Side-chain changes in a helical minibinder against MESH1

The site addressed here on guanosine-3',5'-bis(diphosphate) 3'-pyrophosphohydrolase MESH1 poses a mixed chemical problem. Its helices present aliphatic and aromatic side chains that favor burial, alongside arginines, histidines and acidic residues that need water or a polar partner. A binder has to cover the first kind without stranding the second.

Target sequence: APPPGEQPQRRLGGGDRDGNAEGLHLIEHLLCTRLCARHLSCLSLTTTRGGVARILTHEAGVTDIVVLQAALLHDTVEDTDTTLDEVELHFGAQVRRLVEEVTDDKTLPQLERKRLQVEQAPHSSPGAKLVKLADKLYNLRDLSRCTPEGWSEHRVQEYFEWAAQVVKGLQGTNRQLEEALKQLFKERGLTL

The starting binder has 63 residues and meets the site with two helices.

Starting sequence: MTQEEKTDKAIDELAEVKKELKAKMAAGGGEAGLTQEDKDRRHSALSEIAEAIDELIADLLNQ

Computed backbone of the complex, before any changes:
């Protein structure tokens, strides 16, 4: 079974090798900076929301504003007291619907939430599949760069295994994202 | 539409989303029943989104 539905937090997406001075700017929900570069001046660090949207535009060629808004908002209902009704009020029904598709039901145990992601993946709308692919790509790259504090290599491998099951249900959506994910999985001995 | 034209359109649309976000932040509506901590968390999330939009636009312009 996959590990609890932790996302590797934070992220941060910042895979800076060199070039940047030390430093990491944290937005509140990214307080787990241990997953990212340790340098504050790496604040070119993309937040999780920005990182997913950037993957969609730069790697997947996505320009659909409804999809991009959903990617930017995708953790907001989970991370704050914002409701789906508020998302609809401010951003419209299409955006609300996509955000709903990519938001876990927090009333469920973490293991059940992860199981549902696998089950629901093939039934997601095309826009939700794009956001889910980009989200997995962002998180797996972040996890590859920086093991979260307290995670064993076994737990990292289990996360990759679970993510591969989710991505199997999302195939047929975007070649560029799927190829990038396949390379990450191949590095861990996984095949879609 | 060419990919360049789609990108230009996306830039314009992102700028409009940011403008709407900023207007909603300034208005402060819809906060009945929220603690100050909840309001601060919302404000921080909206600010992060606005910054992410700026970064995305900058990156698209630099392609």
């Amino acid at each position: 079974a996959p590990p609890p539905g932790e996302q590797p937090q934070r992220r941060l997406g910042g895979g800076d090798r060199d070039g940047n001075a030390e430093g990491l700017h944290l937005i509140e929900h990214l307080l787990c900076t241990r997953l990212c570069a340790r340098h504050l001046s790496c604040l070119s660090l993309t937040t999780t929301r920005g990182g997913v949207a950037r993957i969609l535009t730069h790697e997947a060629g996505v320009t659909d504003i409804v999809v991009l808004q959903a990617a930017l908002l995708h953790d907001t209902v989970e991370d704050t007291d914002t409701t789906l009704d508020e998302v609809e009020l401010h951003f419209g029904a299409q955006v609300r619907r996509l955000v709903e598709e990519v938001t876990d039901d927090k009333t469920l145990p973490q293991l059940e939430r992860k199981r549902l992601q696998v089950e629901q993946a093939p039934h997601s709308s095309p826009g939700a599949k794009l956001v889910k692919l980009a989200d997995k790509l962002y998180n797996l790259r972040d996890l590859s760069r920086c093991t979260p504090e307290g995670w064993s290599e076994h737990r990292v491998q289990e996360y990759f295994e679970w993510a591969a099951q989710v991505v199997k249900g999302l195939q047929g959506t975007n070649r560029q994202l799927e190829e990038a994910l396949k390379q990450l999985f191949k590095e861990r001995g996984l095949t879609l | 539409m060419t990919q360049e034209e789609k990108t230009d359109k996306a830039i314009d649309e992102l700028a409009e989303v940011k403008k709407e976000l900023k207007a909603k932040m300034a208005a402060g509506g819809g906060e009945a029943g929220l603690t100050q901590e909840d309001k601060d968390r919302r404000h921080s999330a909206l600010s992060e989104i606005a910054e992410a939009i700026d970064e995305l636009i900058a990156d698209l312009l630099n392609q």

All structures, and all verdicts on whether a change strengthens, weakens or maintains binding, come from computation rather than measurement. Each trial modifies the best design so far, called the parent, and is compared with it.

Trial 1. A10→S + K24→Q + R41→K alters binder residues that rest against target T63, H90 and T80, respectively, the first two from helix 1 and the third from helix 2. The variant is predicted to bind worse and is set aside. It cannot be placed reliably on the target, and the effects of added polarity, a lost charge and a lost guanidinium group cannot be separated.

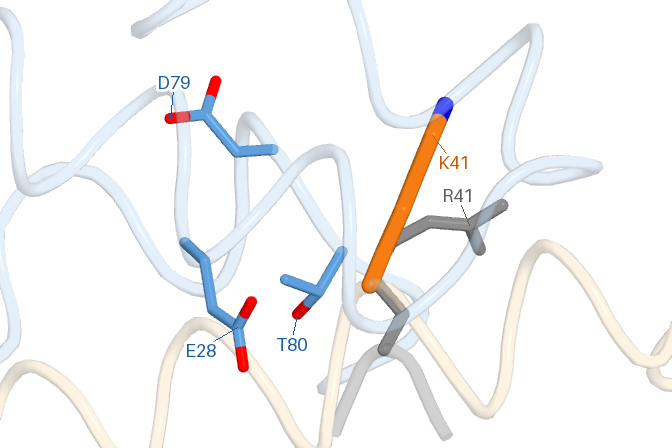
R41→K is shown with target E28, D79 and T80, with the old side chain in gray, the new one in orange and target residues in blue. Dashes in these pictures mark polar contacts in a single prediction; the text counts only contacts that most of the models share.

Trial 2. K6→I replaces a helix 1 lysine that lies against target T63 with a β-branched hydrophobic residue. Predicted binding is greatly reduced, and the parent stays. No dependable model of the complex emerges. The lysine's charge or flexibility may matter in this parent, but its contact with the threonine does not explain so large a loss.

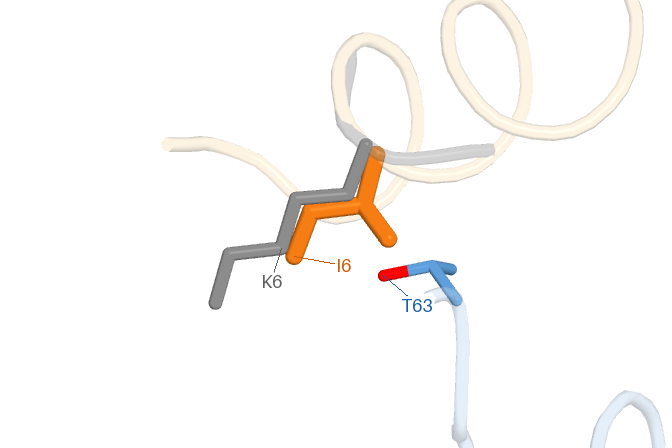
K6→I is shown near target T63, with the variant overlaid on the parent's pose.

Trial 3. A10→Q puts a longer, polar side chain on helix 1 where alanine touches target T63. Predicted binding is essentially unchanged, and the change is not carried forward. The glutamine also touches T63, while binder D59 stops packing against target R54. Position 10 appears to have room for an amide but to gain nothing from it.

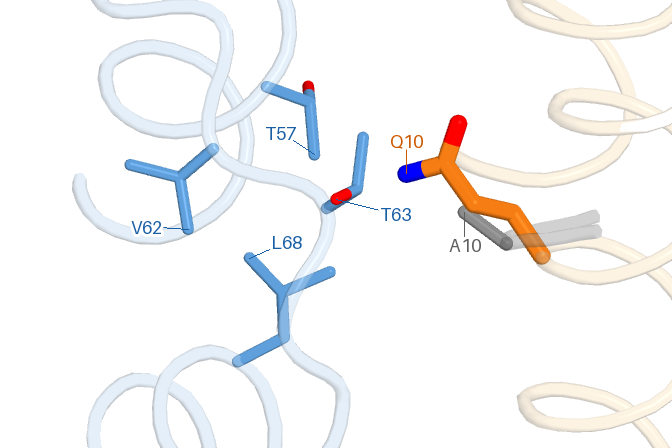
A10→Q is shown among target T57, V62, T63 and L68.

Trial 4. E48→K + I49→A + D59→E modifies helix 2. Binder E48 contacts target T47 and forms a salt bridge with target R49, binder I49 leans on that same arginine, and binder D59 pairs with target R54. The combination ranks far lower and is dropped. Its placement is uncertain. Charge reversal near an arginine and loss of hydrophobic bulk are both possible causes, but neither is tested alone here.

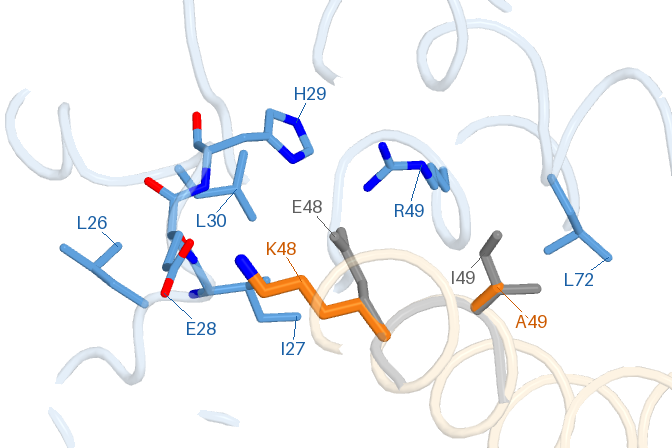
E48→K and I49→A are overlaid on the parent's pose, with target L26 through L30, R49 and L72.

Trial 5. D38→I + I53→V + D59→P changes helix 2 residues that meet target D81, L72 and R54, respectively. The set is predicted to be highly damaging and is discarded. There is no trustworthy bound structure to inspect. Proline could distort the helix as well as removing a salt bridge, and valine may fall short of target L72, but the individual contributions are unknown.

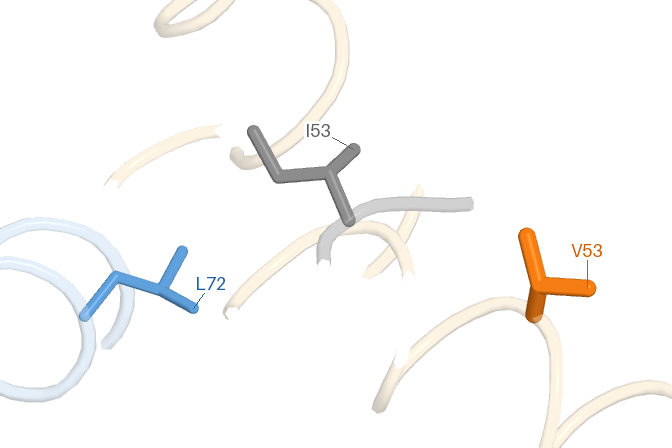
I53→V is shown beside target L72, with the variant placed on the parent's pose.

Trial 6. L46→M exchanges a helix 2 leucine that has no persistent target contact for a longer, unbranched side chain. The variant is predicted to bind far better and becomes the parent. Binder M46 lies against target H90 and F91, and the binder shifts on the site. Its I49 gains target L73, its K24 hydrogen-bonds to the backbone of target L89, and its Q63 reaches target H58. Meanwhile, binder R42 loses its salt bridge to target D81, and binder L56 leaves target R54. The flexible thioether probably fits against the aromatic rings in a way leucine cannot, seating the helix better on the hydrophobic surface.

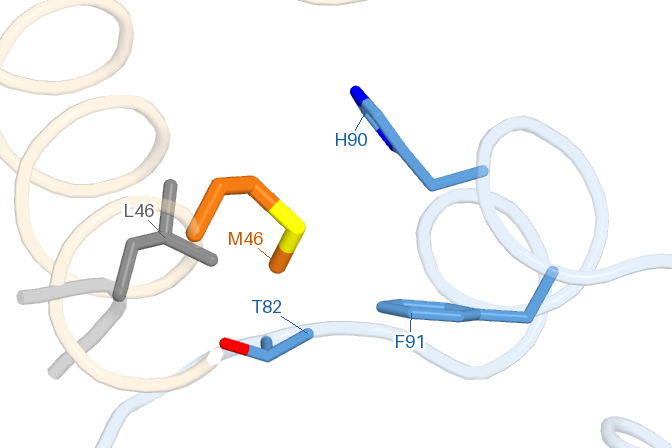
L46→M is shown with target T82, H90 and F91.

Trial 7. A10→V + I49→L + E51→D makes conservative changes in both helices. In the parent, A10 touches target T63, I49 sits among target L73, T76, V77 and F91, and E51 pairs with target R49. Predicted binding is sharply reduced, so none is kept. Binder V10 still meets T63, but L49 trades target T76 and V77 for L72, and D51 has no lasting partner. Binder Q3 also loses its hydrogen bond to target G61. Shape at position 49 and reach at position 51 may both matter, and valine's weak helix propensity could add to the cost.

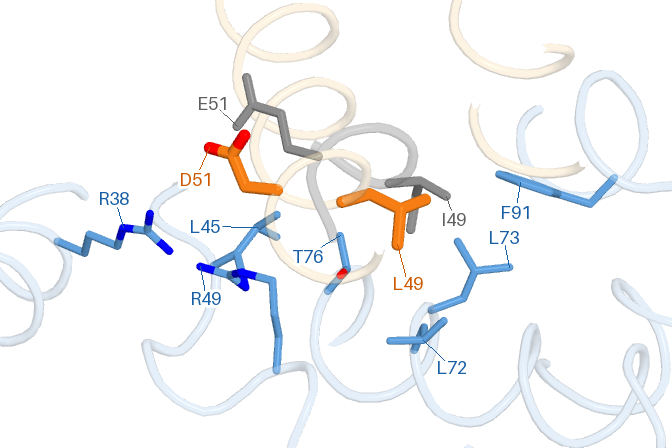
I49→L and E51→D are shown with target residues including R49, L72, L73, T76 and F91.

Trial 8. E13→K + E55→D + L56→A involves a helix 1 glutamate touching target I65, a helix 2 glutamate paired with target R49, and a leucine covering target A53 and T57. The changes are expected to hurt greatly and are not retained. Binder K13 spreads across target T57, T63, I65 and L68, D55 keeps the salt bridge, and A56 meets target G50. The binder slides, so that its residues 3, 6 and 10 give up target G61 and T63 while its T7 and A10 reach target H58. The new contacts evidently do not compensate, and either the charge reversal or the smaller residue at 56 could drive the movement.

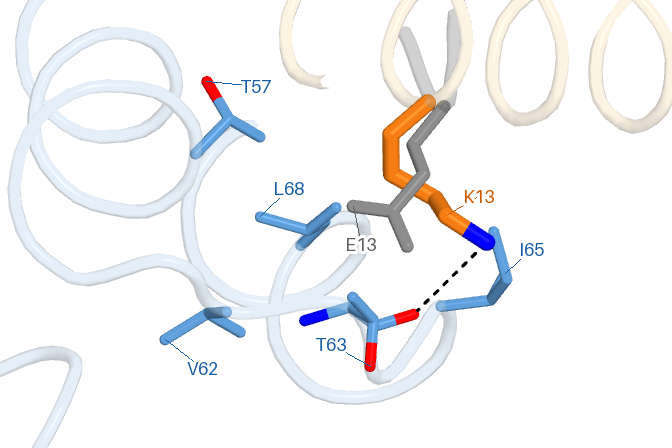
E13→K is shown with target T57, V62, T63, I65 and L68, with the parent overlaid on the variant's pose.

Trial 9. K6→I is made in the parent carrying M46, where the lysine still rests on target T63. The variant ranks far lower, and lysine stays. As in trial 2, its position on the target is unresolved, so M46 is not enough to make this change acceptable.

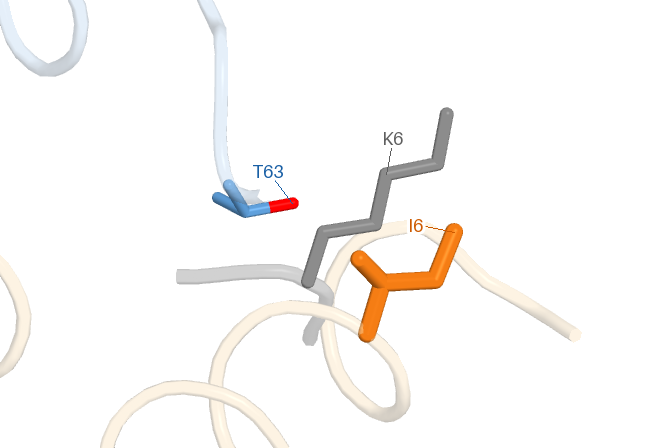
K6→I is shown next to target T63.

Trial 10. E13→L + V17→I + G30→T alters helix 1 and the loop after it. Binder E13 touches target I65, V17 fits among target I65, Q69 and F91, and G30 only grazes target L89. The variant is predicted to bind much worse and is dropped. No reliable complex is obtained. Isoleucine might crowd the space that valine fills, or threonine might restrict a loop that needs glycine's freedom, and the loss of the glutamate could also count.

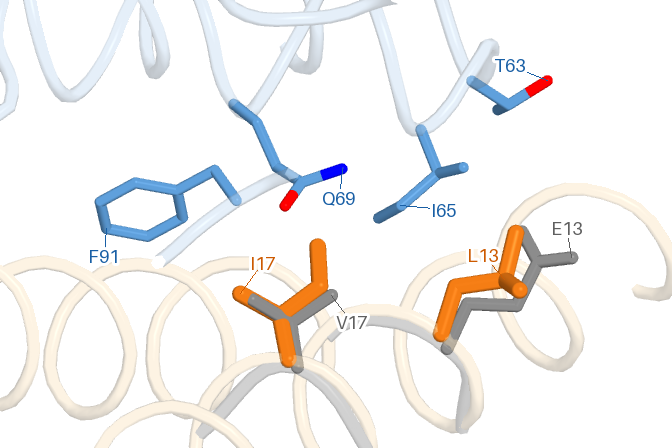
V17→I and E13→L are overlaid on the parent's pose, with target T63, I65, Q69 and F91.

Trial 11. E48→K reverses the charge of a helix 2 residue that now only brushes target R49 and T76. Predicted binding is improved, and K48 joins M46 in the parent. The lysine has just a marginal contact with target R49, so direct contacts do not explain the gain. A longer-range electrostatic effect on this acidic binder is one possibility. The same change appears in trial 4, but there it comes with other changes, in a parent where E48 still forms a salt bridge.

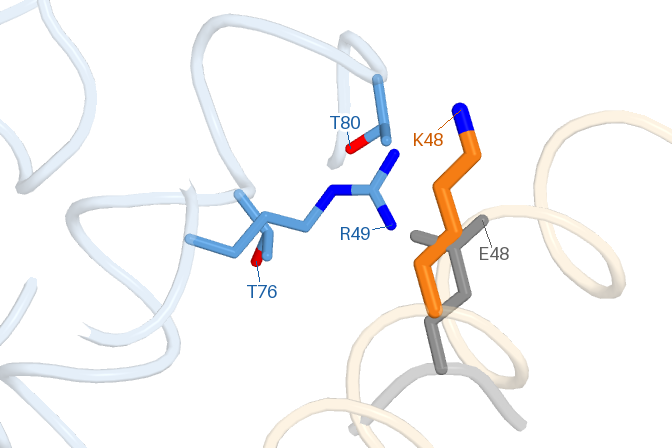
E48→K is shown with target R49, T76 and T80.

Trial 12. Q3→V replaces a glutamine near the start of helix 1 that hydrogen-bonds to the backbone of target G61. The change is predicted to be severely damaging and is rejected. The variant has no well-defined bound position. Valine's side chain cannot form hydrogen bonds and is less suited to a helix, which suggests that glutamine helps secure this end of the binder.

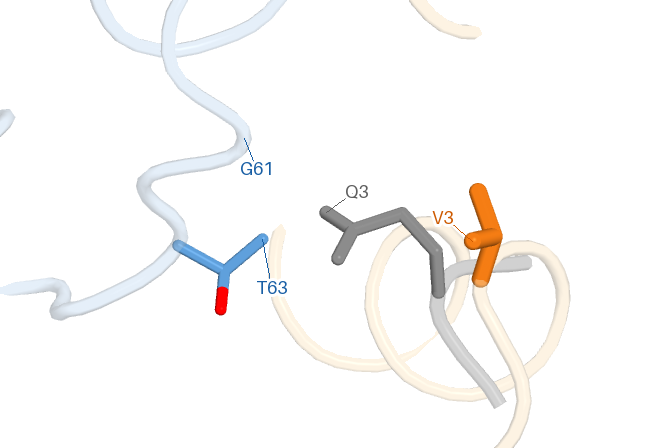
Q3→V is shown near target G61 and T63, with the variant placed on the parent's pose.

Trial 13. R42→Y substitutes an aromatic ring for a helix 2 arginine lying against target E86 and H90. It ranks far lower, and arginine remains. The tyrosine touches and hydrogen-bonds to E86, but the H90 contact disappears and the binder adopts a different pose. A neutral hydroxyl is probably a poor substitute for a positive charge beside this carboxylate.

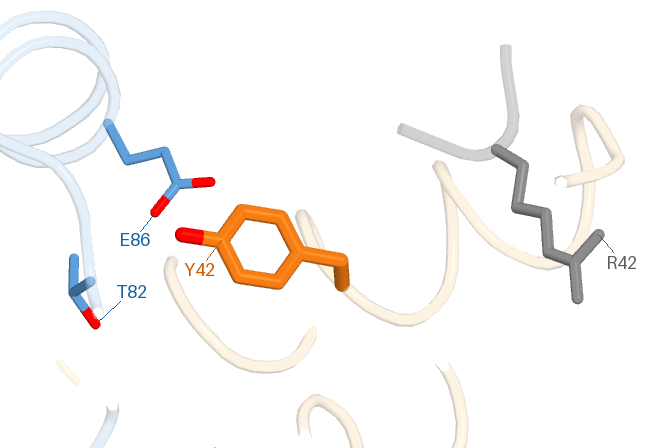
R42→Y is shown with target T82 and E86, with the parent overlaid on the variant's pose.

Trial 14. K6→I + I11→V + A45→K spans both helices. Binder K6 touches target T63, I11 has no consistent target contact, and A45 scarcely reaches target T80 and T82. The combination is expected to help, and all three changes enter the parent. Binder K45 forms salt bridges with target D81 and E86, hydrogen-bonds to the D81 backbone and lies along T82. Binder I6 covers target T57, G61 and T63, while V11 stays off the interface. Binder Q3 moves its hydrogen bond from target G61 to the T57 backbone and touches H58, and binder M1 meets target T63. Binder A10 and M46 lose target T63 and F91, respectively. Charge pairing by K45 is an attractive explanation, especially as K6→I alone ranks far lower in earlier parents, but no variant isolates it.

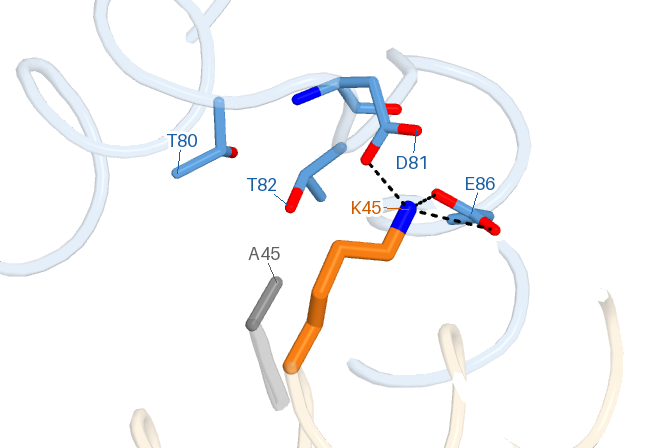
A45→K is shown with target T80, D81, T82 and E86.

Trial 15. L21→R introduces a charge where a helix 1 leucine lies on target H90 and F91. Predicted binding is greatly reduced, and leucine is kept. The binder docks differently, with R21 forming a salt bridge to target D81 and a hydrogen bond to its backbone. The arginine seems to favor the acidic loop at the expense of the aromatic patch, so a new salt bridge need not mean a better interface.

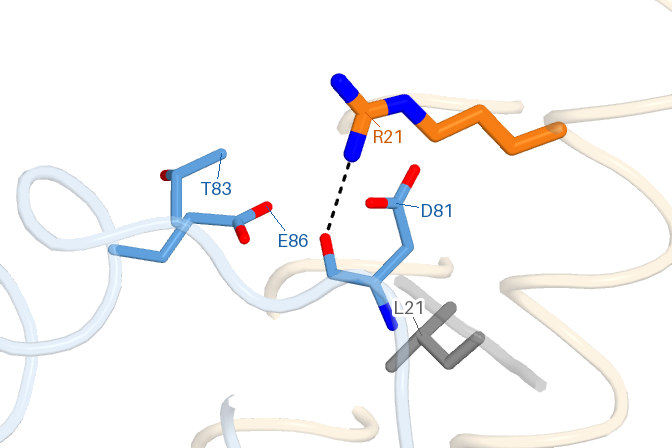
L21→R is shown with target D81, T83 and E86, with the parent placed on the variant's pose.

Trial 16. K45→I + L60→V + Q63→L alters helix 2 and the C-terminus. Binder K45 engages target D81, T82 and E86. Binder L60 covers target R54, T57 and H58 and hydrogen-bonds to H58 through its backbone, while Q63 skims R54 and H58. The variant is predicted to bind far worse and is not adopted. It cannot be positioned with confidence. Loss of the lysine's charge pairing is a likely contributor, although the C-terminal changes may share responsibility.

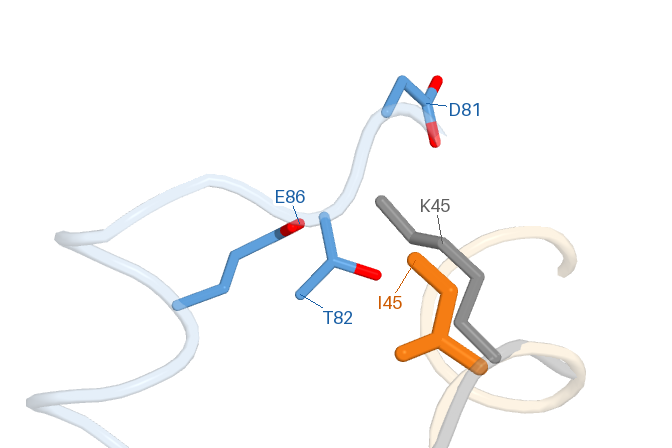
K45→I is overlaid on the parent's pose, with target D81, T82 and E86.

The best design overall is that of trial 14, carrying K6→I + I11→V + A45→K + L46→M + E48→K. It is predicted to bind far better than the starting design, and its interface is modelled with confidence.

Final sequence: MTQEEITDKAVDELAEVKKELKAKMAAGGGEAGLTQEDKDRRHSKMSKIAEAIDELIADLLNQ

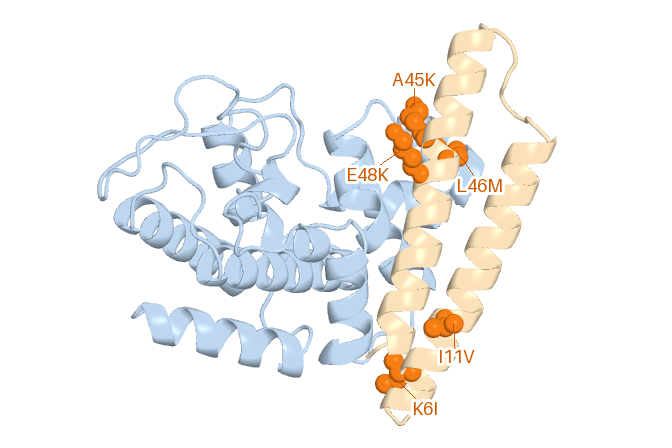
The whole final complex is shown with the target in pale blue, the binder in pale orange and the side chains that differ from the start as orange spheres.

Against this target, the predictions favor a hydrophobic center with specific polar anchors around it. Binder L14, V17, L21, M46 and I49 cover the surface formed by target I65, Q69, L73, T76, H90 and F91. The clearest evidence is for methionine over leucine at position 46 and leucine over arginine at 21. Binder leucines 56 and 60 extend the packing along the target helix from G50 to H58, though they are varied only alongside other changes.

Beside target D81 and E86, the predictions favor long, positively charged side chains, supplied by binder R41, R42 and K45. They also prefer lysine to glutamate at 48 with M46 in place, without a clear contact to account for it. Near target T57 through T63, they favor glutamine at binder position 3, which can hydrogen-bond to the target backbone, and they accept isoleucine at 6 only in the company of the final design's other changes. They disfavor replacing the polar anchors with hydrophobic or aromatic residues and placing charge on the aromatic patch. Less directly, they argue against shrinking or reshaping the nonpolar side chains that already fit.